User: A lysine on one helix of my target, exodeoxyribonuclease 7 small subunit from Acidobacteriota, lies where two loops of a nanobody meet.

The target is: MPTFEENLKALETVVEQLERGDLPLEDSVKLFEQGMALSAACKQDLEAAEGKLQVLMKQQNGKMEAKDLNLE

The starting nanobody is: QVQLVESGGGLVQAGGSLRLSCAASESTRSAYAMGWFRQAPGPEREFVATINLISGITYYRNSVKGRFTISRDNAKNTVYLQMNNMKPEDTAVYYCAAFDTPNSYDPNLAAYWGQGTQVTVSS

Co-folded model of the target and the binder:
Amino acid sequence: MPTFEENLKALETVVEQLERGDLPLEDSVKLFEQGMALSAACKQDLEAAEGKLQVLMKQQNGKMEAKDLNLE
Amino acid sequence: QVQLVESGGGLVQAGGSLRLSCAASESTRSAYAMGWFRQAPGPEREFVATINLISGITYYRNSVKGRFTISRDNAKNTVYLQMNNMKPEDTAVYYCAAFDTPNSYDPNLAAYWGQGTQVTVSS
């Protein structure tokens, strides 16, 4: 699975290519679809990280030590 | 109908190099990506490398990063896998795949498969 950082860099590349505006329309649509897929993957990784932080904060509020969580 | 034909497999000594080719029978501009998967003796085809045919963005399996390079020649409808510093664990049947979705690292999403080419790395 590509990492969050790999997907974010790929998304930046896709945006730069779209901004150049030198592709045929059909290719631009496919590139935009790749960008949407990359954005969704990045969003999914951020939501997983937020969920881990909420678990850690709940455990601290309950006077419990944070448990090891695997975000991979 | 798109047909994918792999070539370039064979026997190589550890540390050696081999270059695989995957030629498509017609333009792959309707596809999003092409990539390479491999199957050693055992259960599953594993992802090796992929390239998006529009953006040129590549992904690699971690164990091949720095050793393998995927590239494309759109004029020839051909994708290449340059394999350097090969190791016995690279021994497998290598399959070319084409994808009509942006996700090109999941073998269950491949739209087309080649027949495979054997790569054997001797120690």
């Amino acid at each position: 699975m590509p990492t969050f950082e790999e997907n974010l860099k790929a998304l930046e590349t896709v945006v730069e290519q779209l901004e150049r505006g030198d592709l045929p329309l059909e290719d631009s649509v496919k590139l935009f679809e790749q960008g949407m897929a990359l954005s969704a993957a990045c969003k999914q990784d951020l939501e997983a990280a937020e969920g881990k932080l909420q678990v850690l904060m709940k455990q601290q509020n309950g006077k419990m030590e944070a448990k090891d969580l695997n975000l991979e | 109908q798109v047909q994918l034909v792999e070539s370039g497999g064979g026997l190589v000594q550890a540390g050696g190099s081999l270059r695989l080719s995957c030629a498509a029978s017609e333009s792959t501009r309707s596809a999003y990506a092409m990539g390479w998967f491999r199957q050693a003796p055992g259960p599953e085809r594993e992802f090796v490398a992929t390239i998006n045919l529009i953006s040129g963005i590549t992904y690699y399996r971690n164990s091949v990063k720095g050793r393998f390079t995927i590239s494309r020649d759109n004029a020839k409808n051909t994708v290449y896998l340059q394999m350097n510093n090969m190791k016995p664990e690279d021994t497998a049947v290598y399959y070319c795949a084409a994808f009509d979705t942006p996700n090109s690292y999941d073998p269950n999403l491949a739209a087309y498969w080649g027949q495979g080419t054997q790569v054997t790395v001797s120690s």

How do they fit together?

Advisor: That lysine is Lys30, numbering sequentially along each chain rather than by an antibody scheme. The nanobody's CDR1 meets it and nearby Asp27 and Glu33. CDR2 runs from there past the target's Gln34 and Gln17 toward the N-terminus, and CDR3 touches Gln34, Ala37, Met1 and Pro2. All structures and outcomes here are computed predictions, not measurements.

User: Could glycine in place of the nanobody's Ser30 boost binding?

Advisor: No, predicted binding stays about level. The backbone hydrogen bond to the target's Lys30 fades to a graze, apparently at little cost. The starting sequence remains the working design.

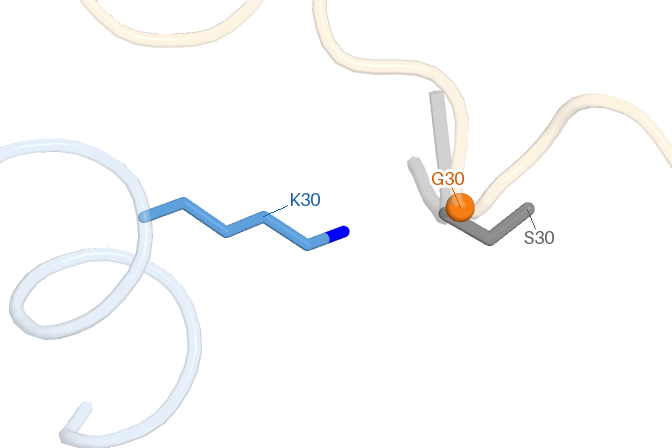
Glycine in place of Ser30 near the target's Lys30, with the old side chain gray, the new one orange and the target blue. Here and below, any dashes link polar atoms that lie close in one sampled model; the discussion ignores those that don't recur across predictions.

User: Do aspartate in place of Tyr32 and threonine in place of Ser55 make it stickier?

Advisor: No, far less sticky in the prediction. Tyr32 lies against the target's Lys30 and hydrogen-bonds to Glu33, while Ser55 bonds to Gln17 and Gln34. The mutant finds no reliable pose. Aspartate might repel Glu33, but the two edits cannot be separated here.

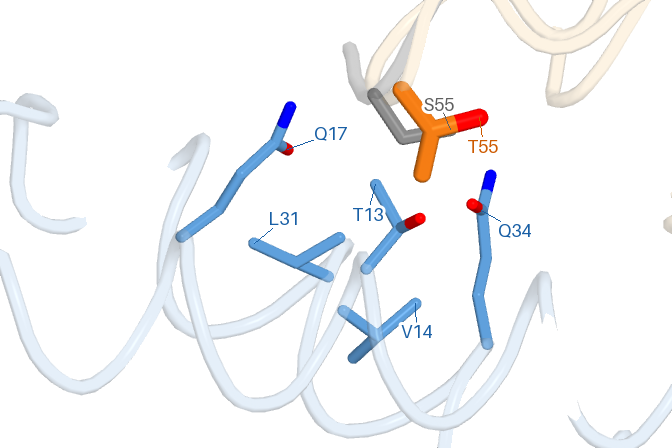
Threonine in place of Ser55, among the target's Gln17, Leu31 and Gln34.

User: Is binding preserved, improved or reduced with histidine in place of Tyr32?

Advisor: Improved, as modelled. Histidine keeps the packing against the target's Lys30 and Glu33 and the hydrogen bond to Glu33. The nanobody's Pro102 also reaches Glu33, though Tyr105 loses the target's Met1. A smaller polar ring may fit better between these charged side chains. This becomes the working design.

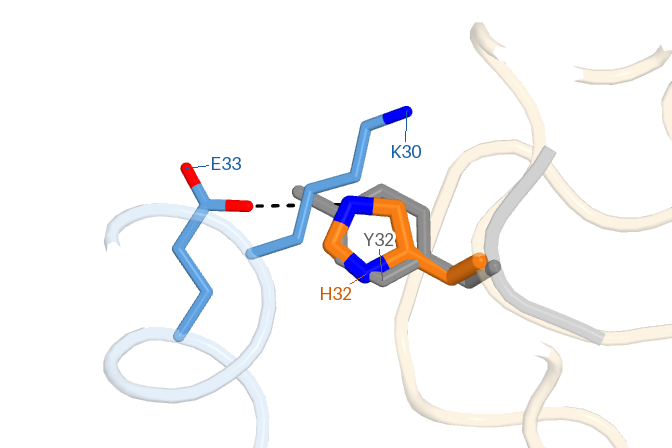
Histidine in place of Tyr32, beside the target's Lys30 and Glu33.

User: Could asparagine in place of Ser30 and phenylalanine in place of Ala31 strengthen binding?

Advisor: Yes, predicted binding rises. Both positions only brush the target's Lys30, before and after, while the nanobody's Tyr105 regains Met1. The effect may be indirect, and neither edit can claim it alone. Both join the working design.

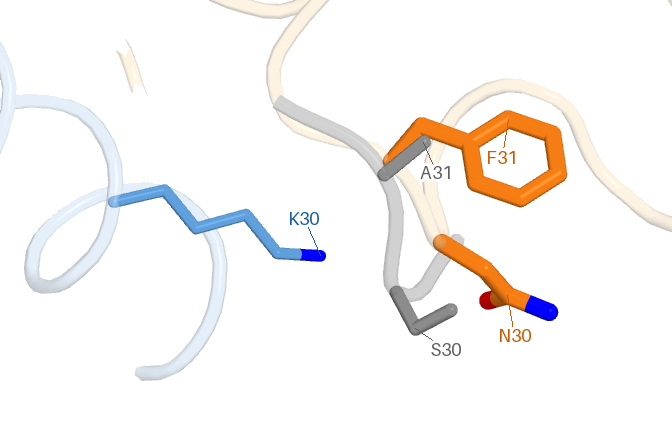
Asparagine in place of Ser30 and phenylalanine in place of Ala31, near the target's Lys30.

User: Is it stickier with tryptophan in place of Asn52 and arginine in place of Asp100?

Advisor: No, it is expected to be much less sticky. Asn52 touches and hydrogen-bonds to the target's Gln34. Tryptophan rests on Gln34 and Leu38 but gives up that bond. Position 100 makes no lasting target contact with either residue.

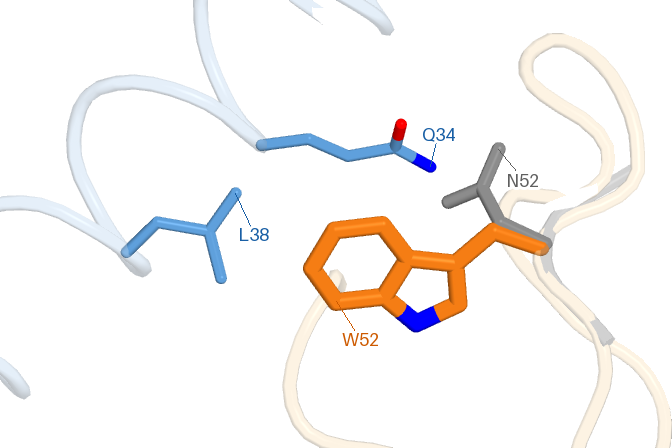
Tryptophan in place of Asn52, with the target's Gln34 and Leu38.

User: What happens with only tryptophan in place of Asn52?

Advisor: Predicted binding is reduced, though less severely. The ring again lies on the target's Gln34 and Leu38, and in this setting the added surface apparently does not repay the lost hydrogen bond.

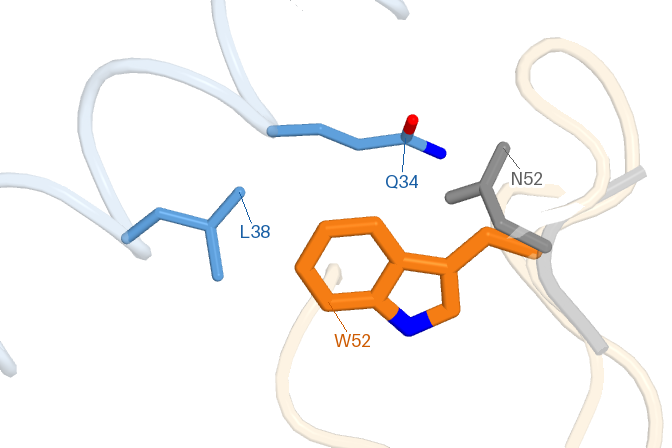
Tryptophan in place of Asn52, beside the target's Gln34 and Leu38.

User: Could tyrosine in place of Ser55 boost binding?

Advisor: No, predicted binding drops sharply, and no dependable pose emerges. Serine bonds to the target's Gln17 through its backbone and to Gln34 through its hydroxyl. A large ring probably cannot fit between them.

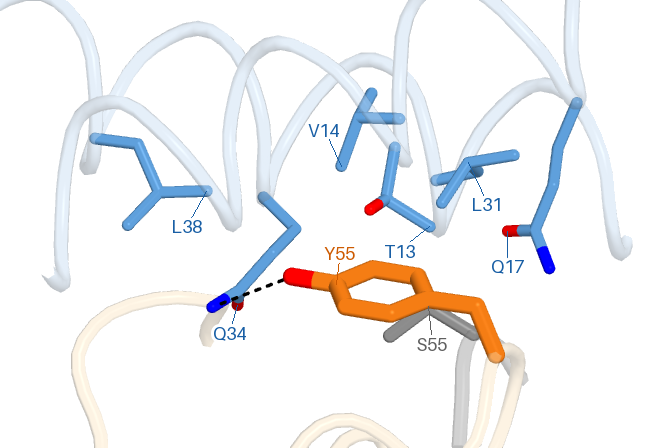
Tyrosine in place of Ser55, amid the target's Val14, Gln17, Leu31 and Gln34.

User: Do tryptophan in place of Asn52 and serine in place of Thr101 make it stickier?

Advisor: No, far less sticky by prediction. Tryptophan again trades the bond to the target's Gln34 for packing that extends to Leu38. Neither residue at 101 holds the target, so the contacts do not explain why this fares worse than tryptophan alone.

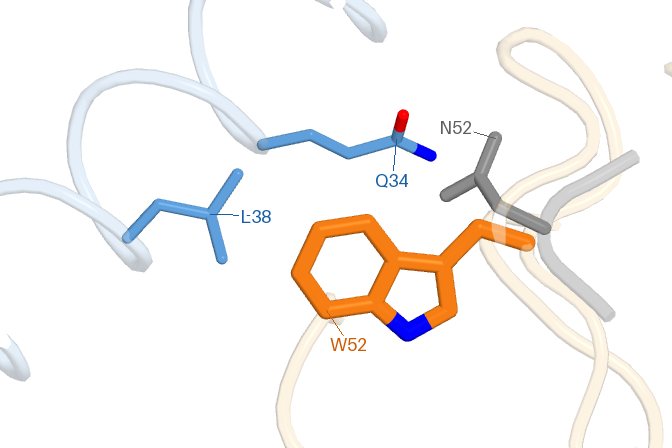
Tryptophan in place of Asn52, next to the target's Gln34 and Leu38.

User: How does binding fare with just arginine in place of Asp100?

Advisor: It is reduced in the model. Neither side chain steadily touches the target. Reversing the charge might disturb CDR3 itself, but the contacts offer no explanation.

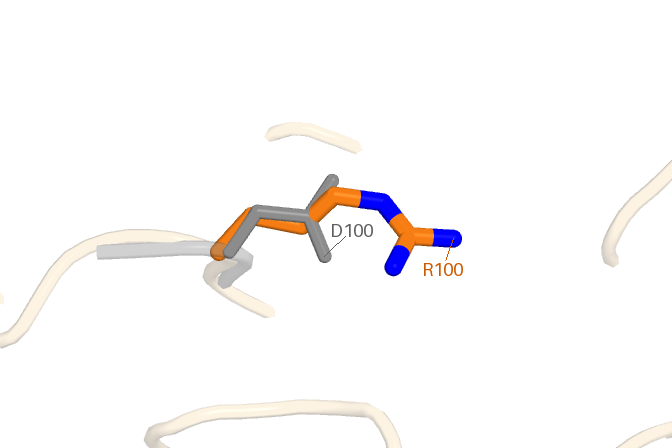
Arginine in place of Asp100, with no target residue close enough to draw.

User: Could tryptophan in place of Asn52 and proline in place of Ser104 raise affinity?

Advisor: Yes, predicted affinity rises. Tryptophan now rests on the target's Gln34 without reaching Leu38, and position 104 makes no stable contact before or after. The nanobody's Pro102 leaves Glu33 and Gln34, and its Arg29 loses a backbone bond to Lys30.

Since tryptophan alone is predicted to hurt, proline may stiffen CDR3 in a shape that accommodates the ring, though its effect without tryptophan is unknown. The working design takes both edits.

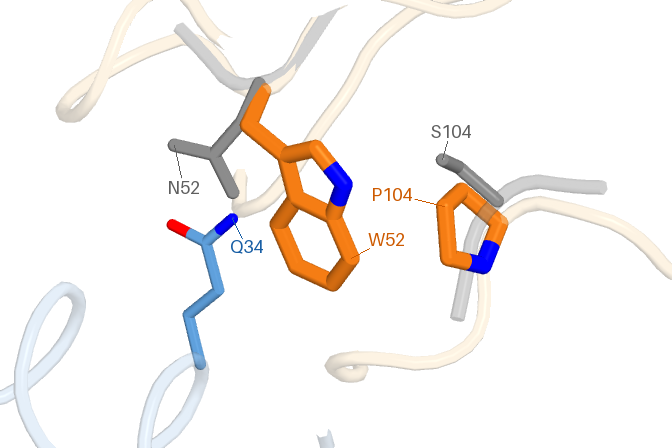
Tryptophan in place of Asn52 and proline in place of Ser104, with the target's Gln34.

User: Does glycine in place of Ser55 make it stickier?

Advisor: No, the model makes it far less sticky. The backbone bond to the target's Gln17 survives, but the bond to Gln34 goes with the hydroxyl. Being small is apparently not enough here.

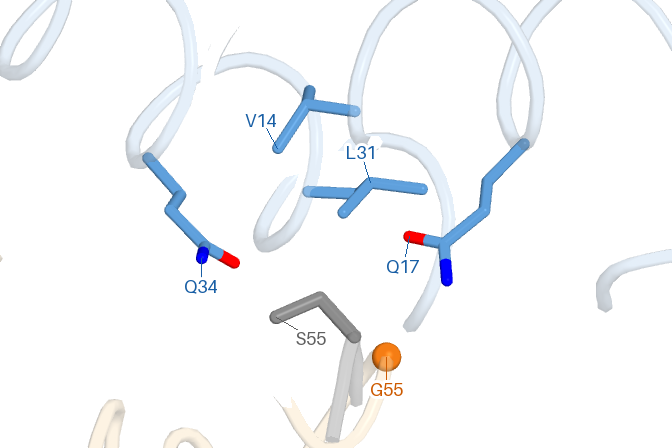
Glycine in place of Ser55, near the target's Gln17 and Gln34.

User: Is binding preserved with proline in place of Asn30 and serine in place of Tyr105?

Advisor: No, computed binding is reduced. Position 30 gains a backbone bond to the target's Lys30, but where Tyr105 covers Met1 and Pro2, serine only skims Pro2. The nanobody's Tyr59 also lets go of Met1 and bonds to Asn7. Uncovering the N-terminus is a plausible cause, although proline may contribute.

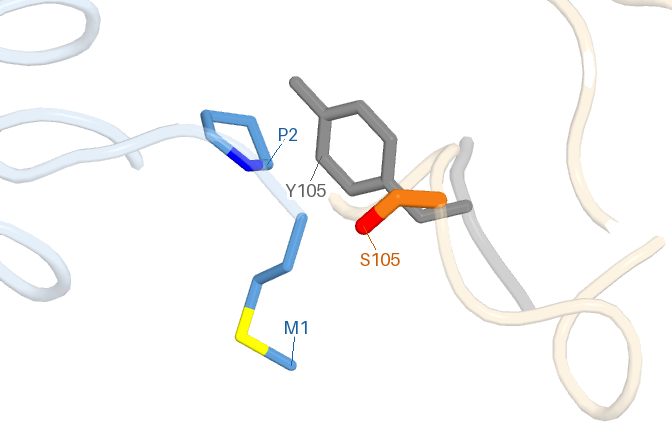
Serine in place of Tyr105, by the target's Met1 and Pro2.

User: Could threonine in place of Ser55 help by itself?

Advisor: No, it is predicted to weaken binding greatly. Threonine leans on the target's Gln17 but makes neither of serine's hydrogen bonds, and the nanobody's Ile54 loses Leu31. The extra methyl probably pushes the loop out of position.

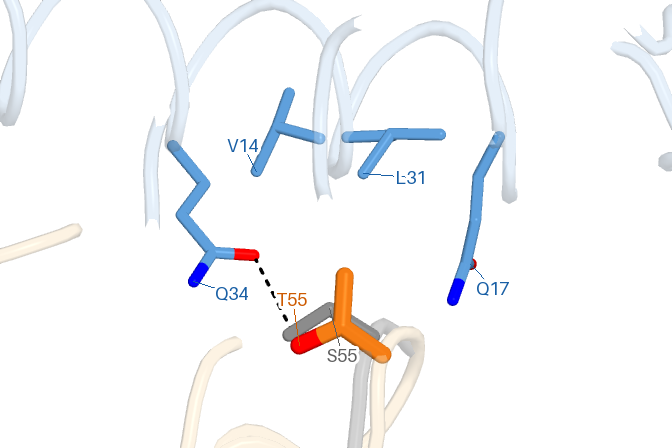
Threonine in place of Ser55, with the target's Val14, Gln17, Leu31 and Gln34.

User: Does valine in place of Asn30 make it stickier?

Advisor: No, about equally sticky as modelled. Both residues just graze the target's Lys30, which suggests a tolerant position, although the nanobody's Ile54 slips off Leu31. The working design keeps asparagine.

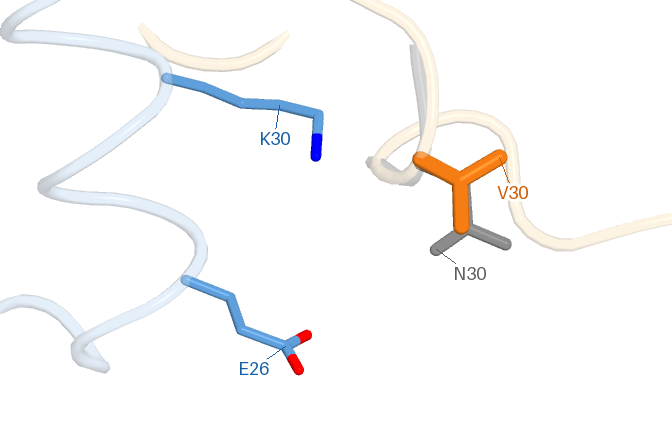
Valine in place of Asn30, near the target's Glu26 and Lys30.

User: What follows from aspartate in place of Ile54 and serine in place of Pro102?

Advisor: Predicted binding is greatly reduced, with no trustworthy pose. Ile54 nestles against the target's Asp27, Lys30 and Leu31, and Pro102 against Ala37. Both nonpolar side chains are gone, and aspartate may repel Asp27, but either edit could be responsible.

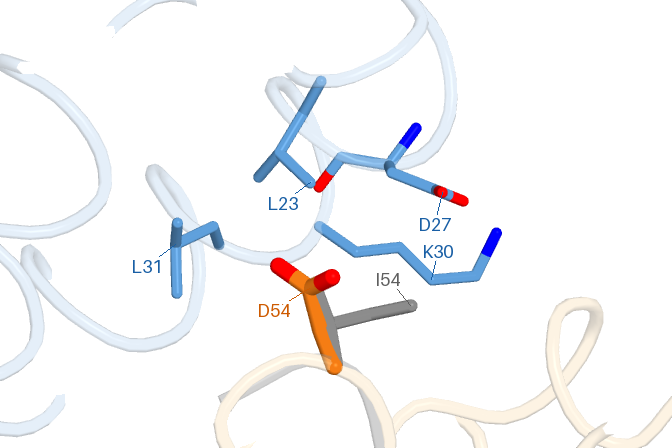
Aspartate in place of Ile54, laid onto the working design's pose beside the target's Leu23, Asp27, Lys30 and Leu31.

User: Could tryptophan in place of Tyr59 boost binding?

Advisor: No, binding is expected to fall. Tyrosine touches the target's Met1, Pro2 and Glu6 and hydrogen-bonds to the Met1 backbone. Tryptophan still covers Met1 and Pro2 but bonds to Glu6 instead. The nanobody's Pro102 gains Glu33 while Ile54 loses Leu31, so the larger ring may shift the fit.

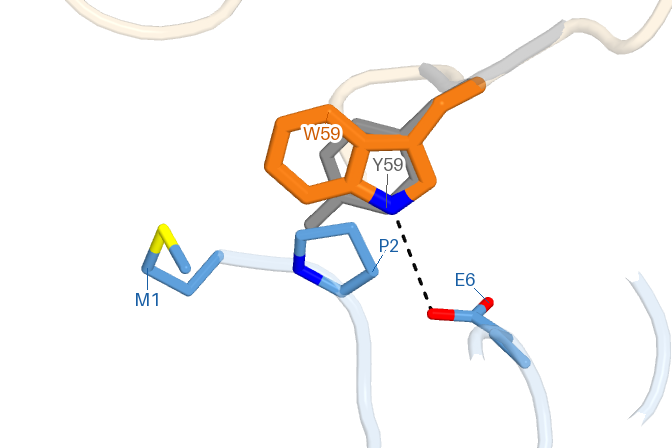
Tryptophan in place of Tyr59, against the target's Met1, Pro2 and Glu6.

User: Is it stickier with asparagine in place of Ser55 and tryptophan in place of Tyr59?

Advisor: No, much less sticky in the model. Asparagine bonds to the target's Gln17 and Gln34 but lacks serine's backbone bond. Tryptophan sits on Met1 and Pro2 with no hydrogen bond, and the nanobody's His32 comes off Lys30. The drop exceeds that from tryptophan alone, suggesting asparagine adds to it.

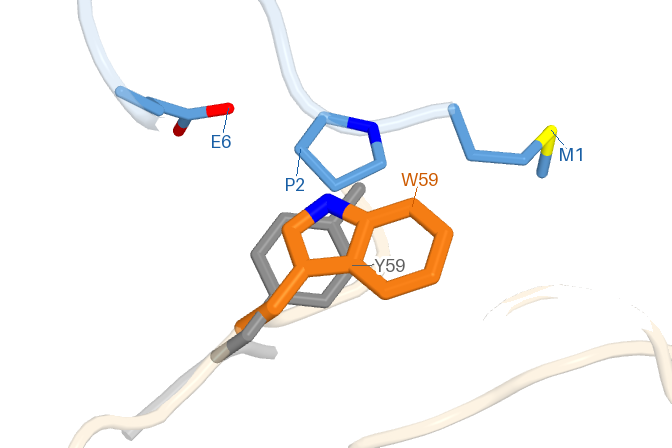
Tryptophan in place of Tyr59, beside the target's Met1, Pro2 and Glu6.

User: Does binding improve, hold or fall with threonine in place of Phe31 and glycine in place of Tyr105?

Advisor: It is predicted to fall. Position 31 still only brushes the target's Lys30, while glycine abandons Met1 and Pro2. The nanobody's Arg29 swaps its salt bridge with Asp27 for contact with Glu26 and a backbone bond to Lys30. The missing Tyr105 ring is again a suspect, though the edits are not separated.

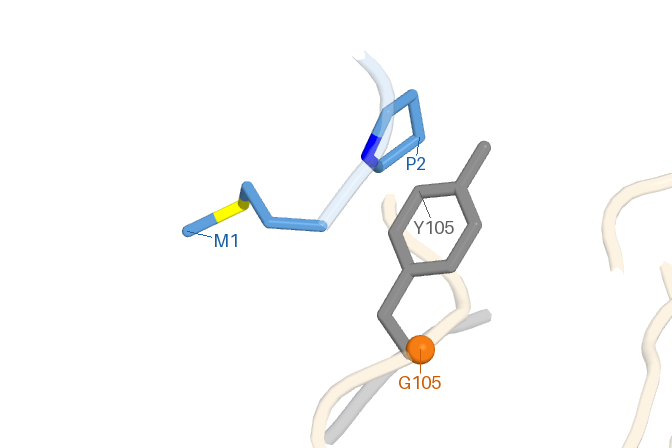
Glycine in place of Tyr105, near the target's Met1 and Pro2.

User: Could asparagine in place of Ser55 boost binding on its own?

Advisor: No, it is predicted to reduce binding. It bonds to both Gln17 and Gln34 on the target, which may be why it costs less than glycine, threonine or tyrosine. The backbone bond to Gln17 is lost, however, perhaps because the longer side chain holds the loop away.

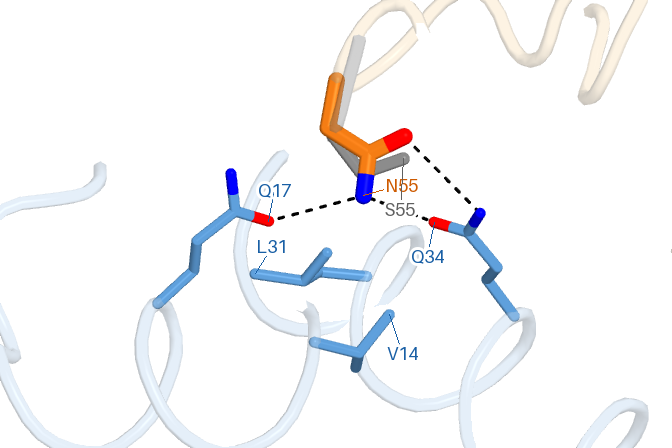
Asparagine in place of Ser55, with the target's Gln17 and Gln34.

User: Which design comes out best, and what does this target want?

Advisor: The best carries Asn30, Phe31, His32, Trp52 and Pro104. It is predicted to bind far better than the start, with a confidently modelled interface.

Its sequence is: QVQLVESGGGLVQAGGSLRLSCAASESTRNFHAMGWFRQAPGPEREFVATIWLISGITYYRNSVKGRFTISRDNAKNTVYLQMNNMKPEDTAVYYCAAFDTPNPYDPNLAAYWGQGTQVTVSS

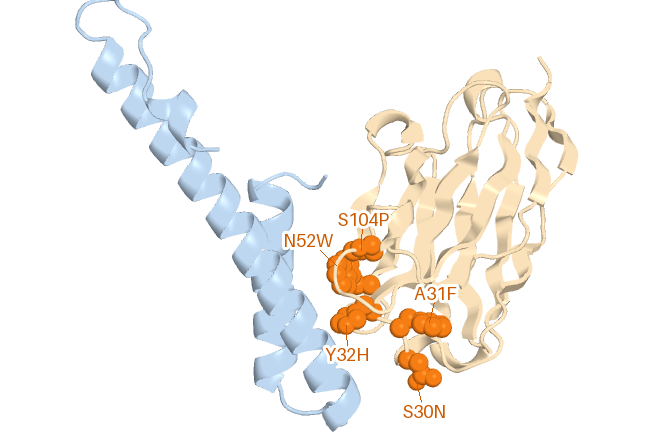
The final complex, with the target pale blue, the nanobody pale orange and side chains that differ from the start as orange spheres.

The predictions favor serine at nanobody position 55, small enough to let its backbone reach the target's Gln17 while its hydroxyl bonds to Gln34. They also favor histidine at 32, against Lys30 and Glu33, and tyrosine at 59, on the target's N-terminus. Tryptophan at 52 is favored over asparagine only alongside proline at 104.

Paired edits suggest keeping an aromatic ring at 105 for Met1 and Pro2, and nonpolar side chains at 54 and 102 for Leu31 and Ala37. The nanobody's Arg29 and Lys65 form salt bridges with Asp27 and Glu6, and its Ile57 covers Ala10 and Thr13, though no edit tests these three. Position 30 appears tolerant.

The predictions argue against replacing Ser55, enlarging Tyr59 or putting arginine at 100 and, less certainly, against serine at 101 or acidic residues at 32 and 54, next to the target's own carboxylates.